The binder covers a mostly helical patch on a ferredoxin from Bacteroidota, where methionine and isoleucine side chains lie among charged residues beside a polar loop.

Target sequence: MHLFLCNGGSCKAKGAEESTLRIRSLLSEKGISDRVHTTITLCNGRCNDGPVVISQPDGIWFKEITADACMAFVNSYIMNGETPESIRLYKYGDAVVNTAEIKVGKAQVKKTK

Starting antibody Fv: VH: EVQLVESGGGLVQPKGSLKLSCAASGFTDSNPAMNWVRQAPGKGLEWVARILTSRIEGVTYYADSVKDRFTISRDDSQSMLYLQMNNLKTEDTAMYYCVRFGFQYWGQGTSVTVSS VL: DIQMTQSPASLSASVGETVTITCRASGNIYGYLAWFQQKQGKSPQLLVYNADNLADGVPSRFSGSGSGTQYSLKINSLQPEDFGSYYCQHTYDDPYTFGGGTKLEIK

Modelled complex:
């Protein structure tokens, strides 16, 4: 399993750095750091839904993974195999990337050099 | 309808081996974390072993009392959970329950008696 | 490993009384505590999860409380069907240890 932990500006403002430390600490405490790899990323274009966590190979995007939510996320999804709909943004293979039930992120703006 | 059904219990001699099975049906997920819990006659509940979701393959946990003698495993294609019990001791005599994560769904148990 | 100390080991009470069973964890379990009822000859049944959430179908006379290392199950207005054994369990970290149990007998 590979987790991408969004640490773009808006996700950091919502506590993504603390969530990153919490998730990594929990994986170590549970003895599964060798099964779950984590990568810090910049913005993934879902700033209003932060902190965002993306899981592969499942292809699932999670919203609102705050420090307080990390224990439930690790226990429910990572360890027990449950996918909570309340924190799900998108799963690879969904016909619609953005649903009315999930807040829309900001579009990425192309920058010129 | 959600069901967990244990089988494979019986009478076995000390230092013997036994393999328990648990058939799961009616669940919407295909690879949940699973547990074995046991209860010796007239005694309390004892957690035995846990296997995590198949997404993070090979992750298992054991109570110290059974470590290196028992092996929890799973076959998701058949919705089966297993407990291989080796080098059995009289203190392993118990009812063995198959339990899904969250501990809401329990099987009815299968009885294991270790006696000469 | 976190050990659960459950008290009392046995309890006698009359129908209509209120009883409290306690569990103490040897370390912080952050509310990851469940309570079970087991009637003789039956599988355990979940009463409470995450310290204070009633499982589906559990009567409202049952309530859980606590935080940190101290947790309680309260049974208001005892009914004849409430006699049996009660267990706490933490689900914070492996191993998921149980308390020693409380046998509730009705006078």
């Amino acid at each position: 399993m590979h987790l991408f932990l969004c640490n773009g500006g808006s996700c950091k403002a919502k506590g993504a750095e603390e969530s990153t430390l919490r998730i990594r600490s929990l994986l170590s405490e549970k003895g599964i750091s060798d099964r779950v790899h984590t990568t810090i990323t910049l913005c993934n274009g879902r700033c209003n839904d932060g902190p965002v966590v993306i899981s592969q190979p499942d292809g699932i995007w999670f919203k609102e993974i705050t420090a307080d939510a990390c224990m439930a996320f690790v226990n429910s999804y990572i360890m027990n195999g449950e996918t909570p709909e309340s924190i799900r943004l998108y799963k690879y293979g969904d016909a619609v990337v953005n649903t009315a039930e999930i807040k829309v992120g900001k579009a990425q703006v192309k920058k010129t050099k | 309808e959600v069901q967990l059904v244990e089988s494979g219990g019986g009478l076995v001699q000390p230092k013997g081996s036994l393999k328990l099975s648990c058939a799961a049906s009616g669940f919407t997920d295909s690879n949940p974390a699973m547990n074995w819990v046991r209860q010796a006659p007239g005694k309390g509940l004892e957690w035995v072993a846990r296997i995590l979701t198949s997404r993070i393959e090979g992750v298992t946990y054991y109570a110290d009392s059974v470590k290196d003698r028992f092996t929890i495993s799973r076959d998701d294609s058949q919705s089966m959970l297993y407990l291989q019990m080796n080098n059995l001791k009289t203190e392993d005599t118990a009812m063995y329950y198959c339990v899904r994560f969250g501990f809401q769904y329990w099987g009815q148990g299968t009885s294991v008696t270790v006696s000469s | 490993d976190i050990q659960m100390t459950q008290s009392p080991a046995s309890l006698s009470a009359s129908v209509g009384e209120t009883v409290t069973i306690t569990c103490r964890a040897s370390g912080n379990i952050y509310g990851y505590l469940a309570w079970f009822q087991q009637k003789q000859g039956k599988s355990p049944q979940l009463l409470v999860y995450n310290a204070d959430n009633l499982a589906d179908g559990v009567p409202s006379r049952f309530s859980g409380s606590g935080s940190g290392t101290q947790y309680s199950l309260k049974i208001n207005s005892l009914q004849p069907e409430d006699f049996g054994s009660y267990y706490c369990q933490h689900t914070y970290d492996d191993p998921y240890t149980f308390g020693g149990g409380t046998k509730l007998e009705i006078k």

Numbering runs sequentially along each chain. H: and L: mark the binder's heavy and light chains, and unprefixed residues belong to the target. Every structure and change in binding here is computed, not measured.

## H:Leu52 and L:Tyr32

Q: What does H:L52F/L:Y32M do to the starting design?

A: It scores far below the start. Originally, H:Leu52 in CDR-H2 rests on Met79, and L:Tyr32 in CDR-L1 on Met71. The replacements are hydrophobic but may fit poorly; without a reliable pose, neither can be singled out.

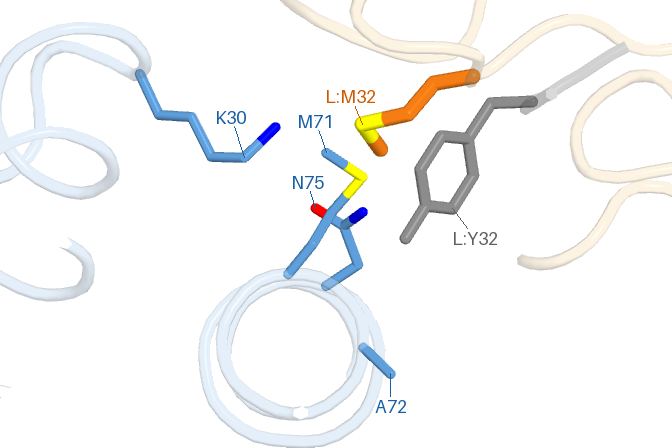
L:Y32M near Met71 and Asn75, with the old side chain gray, the new one orange and target residues blue. These views use one predicted model apiece and draw its polar contacts as dashes; a bond that most other predictions lack is treated as absent in the text.

## H:Ala33 and L:Tyr32

Q: How does H:A33V/L:Y32N fare?

A: The pair is expected to reduce affinity sharply. H:Ala33 in CDR-H1 lies against Asn80, their backbones hydrogen-bonded. Valine might crowd that spot and asparagine cover Met71 poorly, though the mutant cannot be placed confidently.

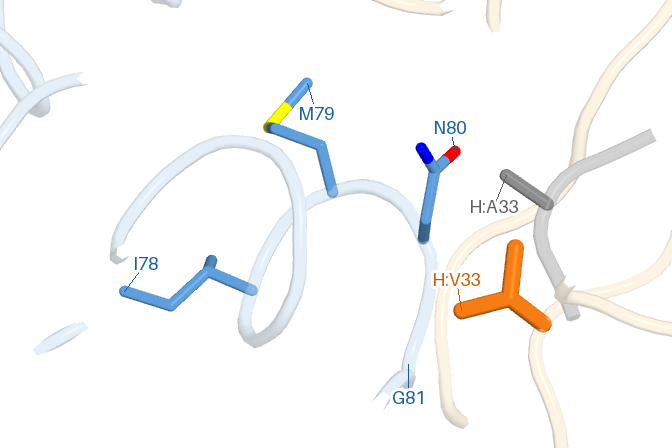
H:A33V beside Met79, Asn80 and Gly81.

## The L:Tyr32 hydroxyl

Q: What about L:Y32F alone?

A: It scores below the start. Phenylalanine retains the ring that meets Met71, which suggests the hydroxyl matters, but no dependable pose shows how.

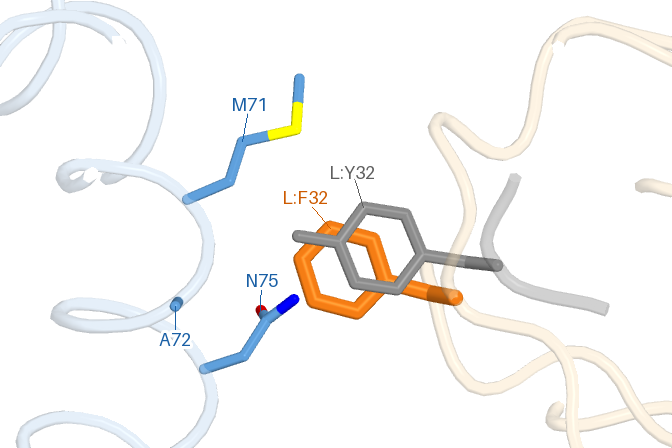
L:Y32F with Met71, Ala72 and Asn75.

## Size at H:Val59

Q: What comes of H:V59Y?

A: The modelled interface deteriorates badly. This CDR-H2 valine nestles against Ile32 and Arg35. Tyrosine may be too bulky there, although its placement is uncertain.

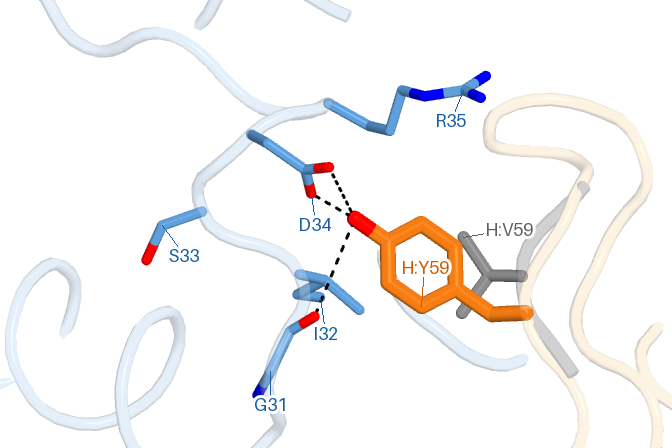
H:V59Y beside the stretch from Gly31 to Arg35.

## A methyl at H:Gly58

Q: Does H:G58A matter?

A: Yes, it scores far below the start. The CDR-H2 glycine only grazes Arg35 and the mutant has no trustworthy pose, so contacts leave this unexplained.

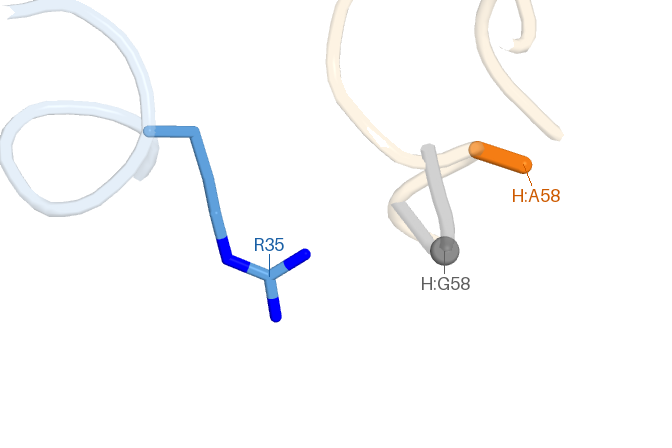
H:G58A near Arg35.

## H:Ile56 and L:Tyr32

Q: How does H:I56V/L:Y32E compare?

A: It is expected to reduce affinity. Valine shortens a CDR-H2 side chain touching Met1 and Arg35, while glutamate puts charge where a ring met hydrophobic Met71. The pose is unresolved, as is each mutation's share.

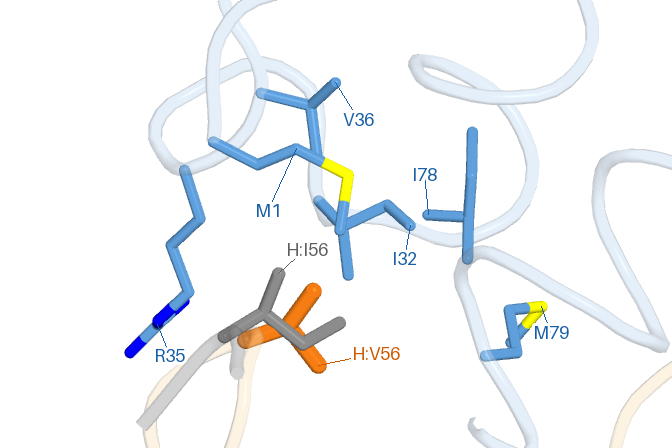
H:I56V among Met1, Ile32, Arg35 and Ile78.

## Charge at H:Val59

Q: What does H:V59D do beside Arg35?

A: It scores far below the start. Aspartate could in principle pair with arginine, but no convincing pose emerges. Taken with the tyrosine result, this suggests the Ile32 patch prefers a compact, nonpolar partner.

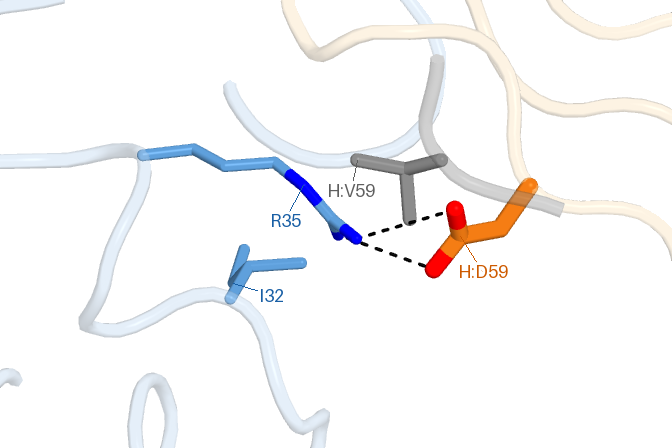
H:V59D with Ile32 and Arg35.

## H:Pro32 in CDR-H1

Q: What happens with H:P32L?

A: The modelled interface improves, making this mutant the current lead. Proline merely brushes Asn80, whereas leucine lies against Gly81 and Glu82. Fuller coverage of the target loop probably explains the gain.

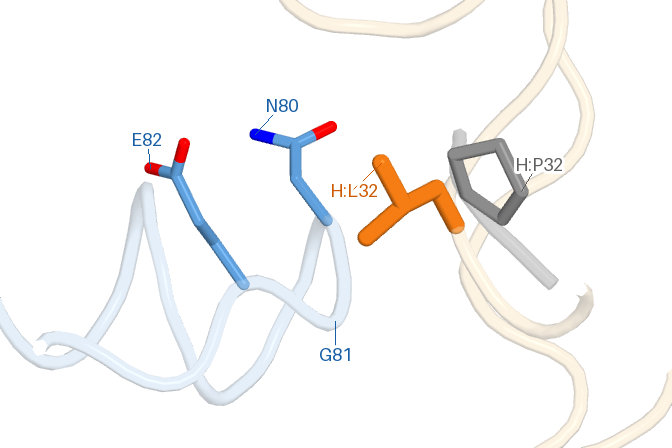
H:P32L beside Asn80, Gly81 and Glu82.

## The CDR3 aromatics

Q: What does adding H:F101A/L:Y92L change?

A: Predicted affinity holds about level, and neither mutation is kept. Alanine retains phenylalanine's contact with Asn80 but loses Glu82. Leucine still meets Met71 but lacks the backbone hydrogen bond to Lys30. Those lost contacts appear dispensable here.

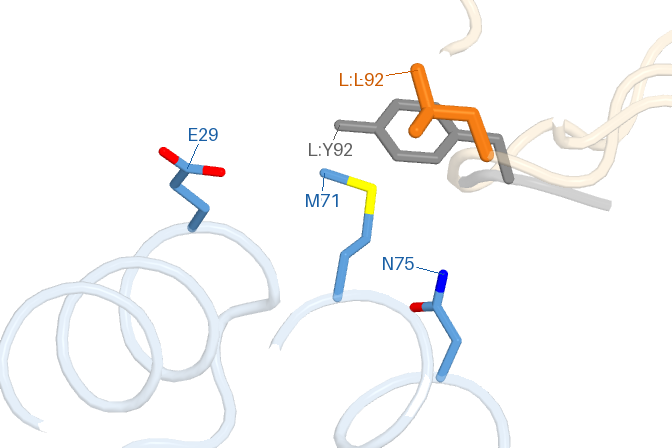
L:Y92L with Glu29, Met71 and Asn75.

## H:Leu52 and H:Arg55

Q: Where does H:L52V/H:R55Q land?

A: It scores below the current lead. Valine scarcely reaches Met79. Glutamine trades arginine's salt bridge with Asp58 for a hydrogen bond and lets go of Gly81. Either loss could outweigh the contacts gained elsewhere.

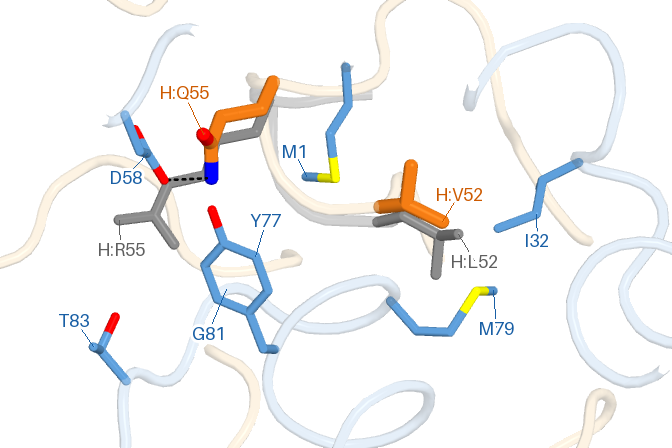
H:L52V/H:R55Q with Met1, Asp58, Met79 and Gly81.

## A ring at H:Leu32

Q: How does H:L32Y perform?

A: It roughly ties the current lead, so leucine stays. Tyrosine keeps Glu82 but loses Gly81. H:Thr53 releases Met79 while L:Tyr96 gains a hydrogen bond to Asn80, changes that may cancel out.

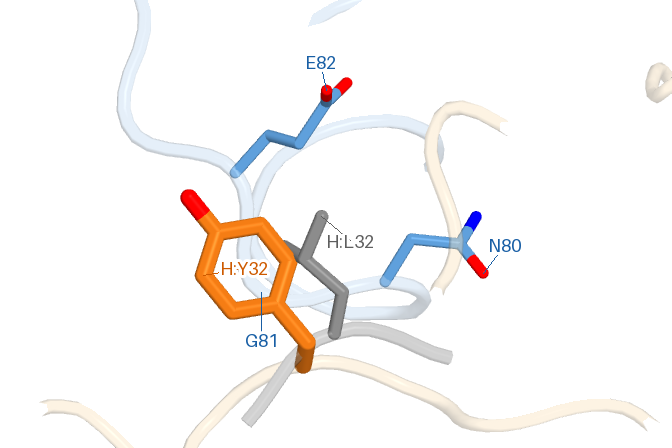
H:L32Y near Asn80, Gly81 and Glu82.

## H:Ala33 and L:Tyr30

Q: What follows from H:A33V/L:Y30D?

A: The modelled interface deteriorates greatly. Valine touches Asn80 and Gly81 but forfeits alanine's backbone hydrogen bond, and H:Leu32 loses its packing. In CDR-L1, aspartate gives up tyrosine's contact with Met71. Both mutations may contribute.

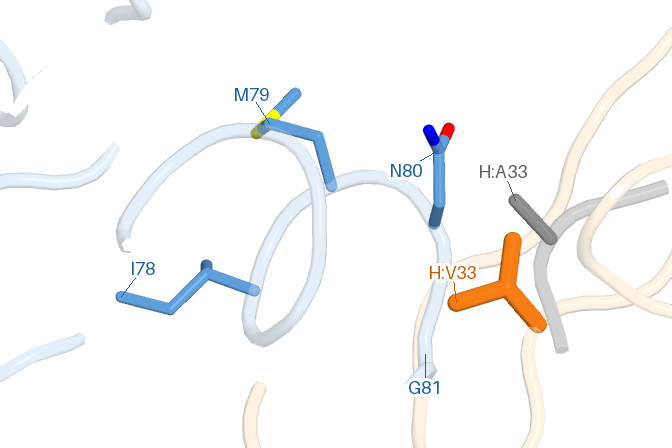
H:A33V alongside Ile78 through Gly81.

## An amide at H:Ala33

Q: And H:A33N by itself?

A: This is expected to reduce affinity. Asparagine hydrogen-bonds to the Ile78 and Met79 backbones, but the pose shifts. Both this position and H:Arg50 lose hydrogen bonds to Asn80, H:Leu32 loses its contacts, and H:Asp29 approaches like-charged Asp58. Alanine's small size seems to let its neighbors seat properly.

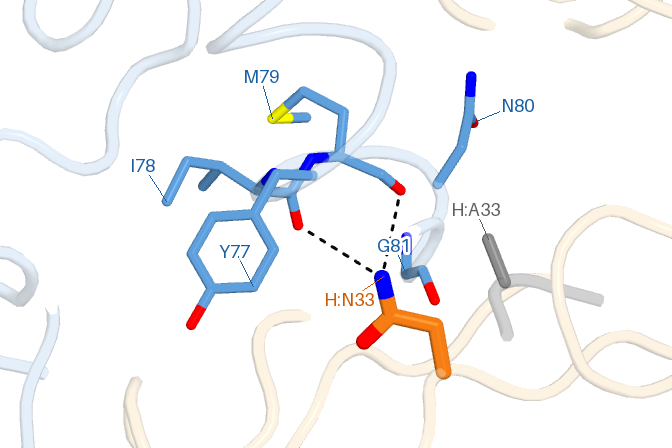
H:A33N with Ile78, Met79 and Asn80.

## H:Gly58 and L:Asp93

Q: What is the effect of H:G58Y/L:D93N?

A: The mutant scores far above the current lead and replaces it. In CDR-L3, aspartate's salt bridge with Lys30 gives way to hydrogen bonds with Glu29 and Lys30; a neutral amide plausibly suits these oppositely charged neighbors. H:Tyr58 makes no lasting target contact, yet H:Arg50 and H:Arg55 gain bonds to the target backbone as H:Thr53 loses contacts. Tyrosine might reshape CDR-H2, so neither mutation earns sole credit.

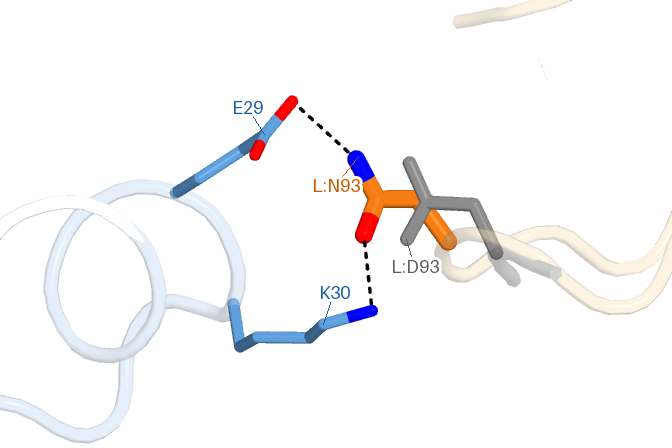
L:D93N beside Glu29 and Lys30.

## Charge at H:Glu57

Q: Does H:E57Q make a difference?

A: Expected affinity is essentially unchanged, and glutamate remains. Its salt bridge from CDR-H2 to Arg35 is replaced by a hydrogen bond from glutamine's backbone, apparently a fair exchange.

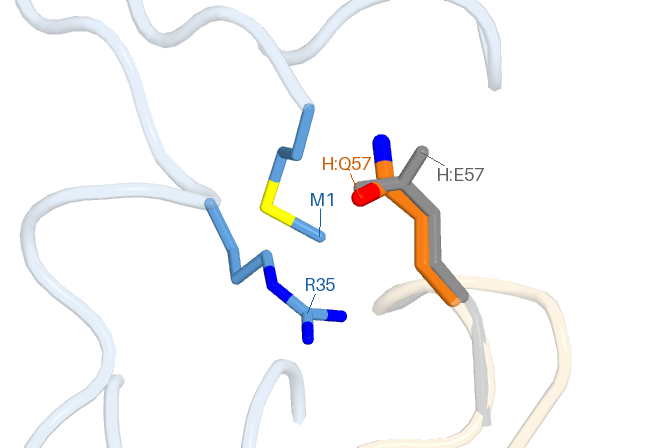
H:E57Q with Met1 and Arg35.

## H:Asp29 in CDR-H1

Q: How does H:D29Y turn out?

A: It scores far below the current lead. Neither residue touches the target consistently, so the effect is probably indirect. H:Leu32 loses Glu82, and H:Arg55 trades contacts at Gly81 and Glu82 for others at Met1 and Asp58.

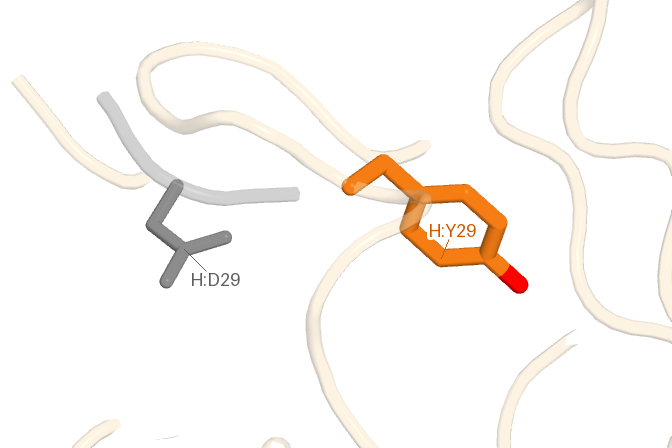
H:D29Y, with the old binder overlaid on the new pose and no target residue close enough to draw.

## H:Ile56 and H:Phe101

Q: What does H:I56V/H:F101H bring?

A: It is expected to enhance affinity and becomes the current lead. Valine contacts Ile32 in place of Arg35 and Ile78. In CDR-H3, histidine preserves ring packing against Asn80 and Glu82 and adds hydrogen bonds to both. That looks well suited to a polar loop, though the mutations' effects are not separated.

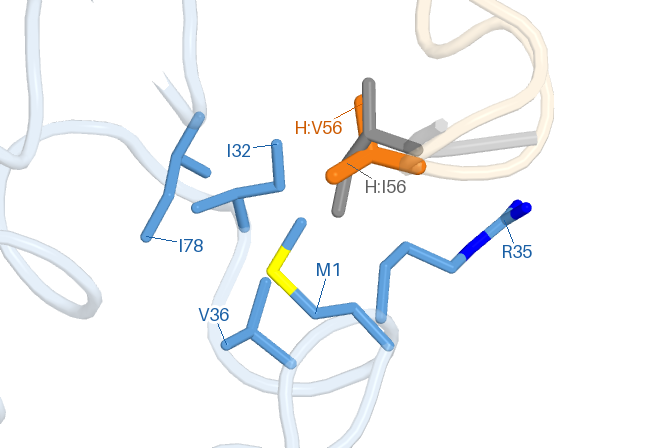
H:I56V among Ile32, Arg35 and Ile78.

## H:Arg50 in CDR-H2

Q: What happens with H:R50F?

A: The modelled interface deteriorates, so arginine stays. It hydrogen-bonds to Asn80 and the Met79 backbone, whereas phenylalanine has no side-chain donors and hardly reaches Asn80. H:Val56 also loses Ile32, and L:Asn93 its hydrogen bonds.

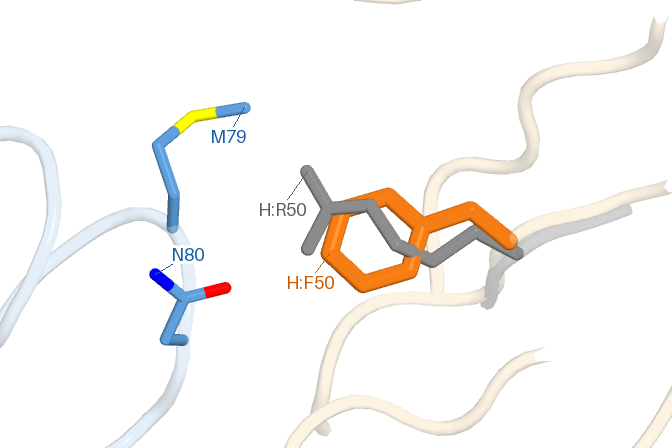
H:R50F beside Met79 and Asn80.

## What this target wants

The best design carries H:P32L/H:I56V/H:G58Y/H:F101H/L:D93N. It scores far above the start, with a confidently predicted interface.

Final sequence: VH: EVQLVESGGGLVQPKGSLKLSCAASGFTDSNLAMNWVRQAPGKGLEWVARILTSRVEYVTYYADSVKDRFTISRDDSQSMLYLQMNNLKTEDTAMYYCVRHGFQYWGQGTSVTVSS VL: DIQMTQSPASLSASVGETVTITCRASGNIYGYLAWFQQKQGKSPQLLVYNADNLADGVPSRFSGSGSGTQYSLKINSLQPEDFGSYYCQHTYNDPYTFGGGTKLEIK

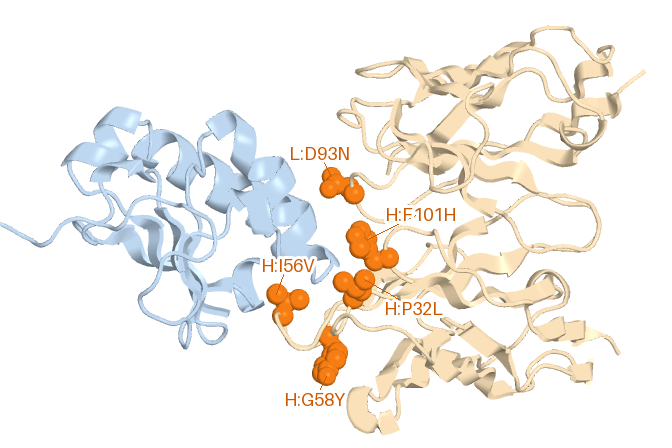
The final complex, with the target pale blue, the binder pale orange and mutated side chains as orange spheres.

Around the loop from Asn80 to Glu82, the predictions favor close packing and hydrogen bonds: small H:Ala33 for backbone pairing, leucine or tyrosine at H:32, and the donors of H:Arg50. H:Arg55 adds a salt bridge to Asp58 and bonds to the target backbone. H:His101 fits here too, though its benefit appears only alongside H:Val56.

On the hydrophobic surface, they favor H:Leu52 against Met79, compact H:Val56 and H:Val59 against Ile32, and L:Tyr30 and L:Tyr32 against Met71, with L:Tyr32 also hydrogen-bonding to Asn75. Beside Glu29 and Lys30, they favor neutral L:Asn93, introduced together with H:Tyr58.

They argue against enlarging H:Ala33, putting a large ring or an acid at H:59, and replacing L:Tyr32 or H:Arg50. Even positions with little target contact deserve caution, since H:G58A and H:D29Y each bring large predicted losses.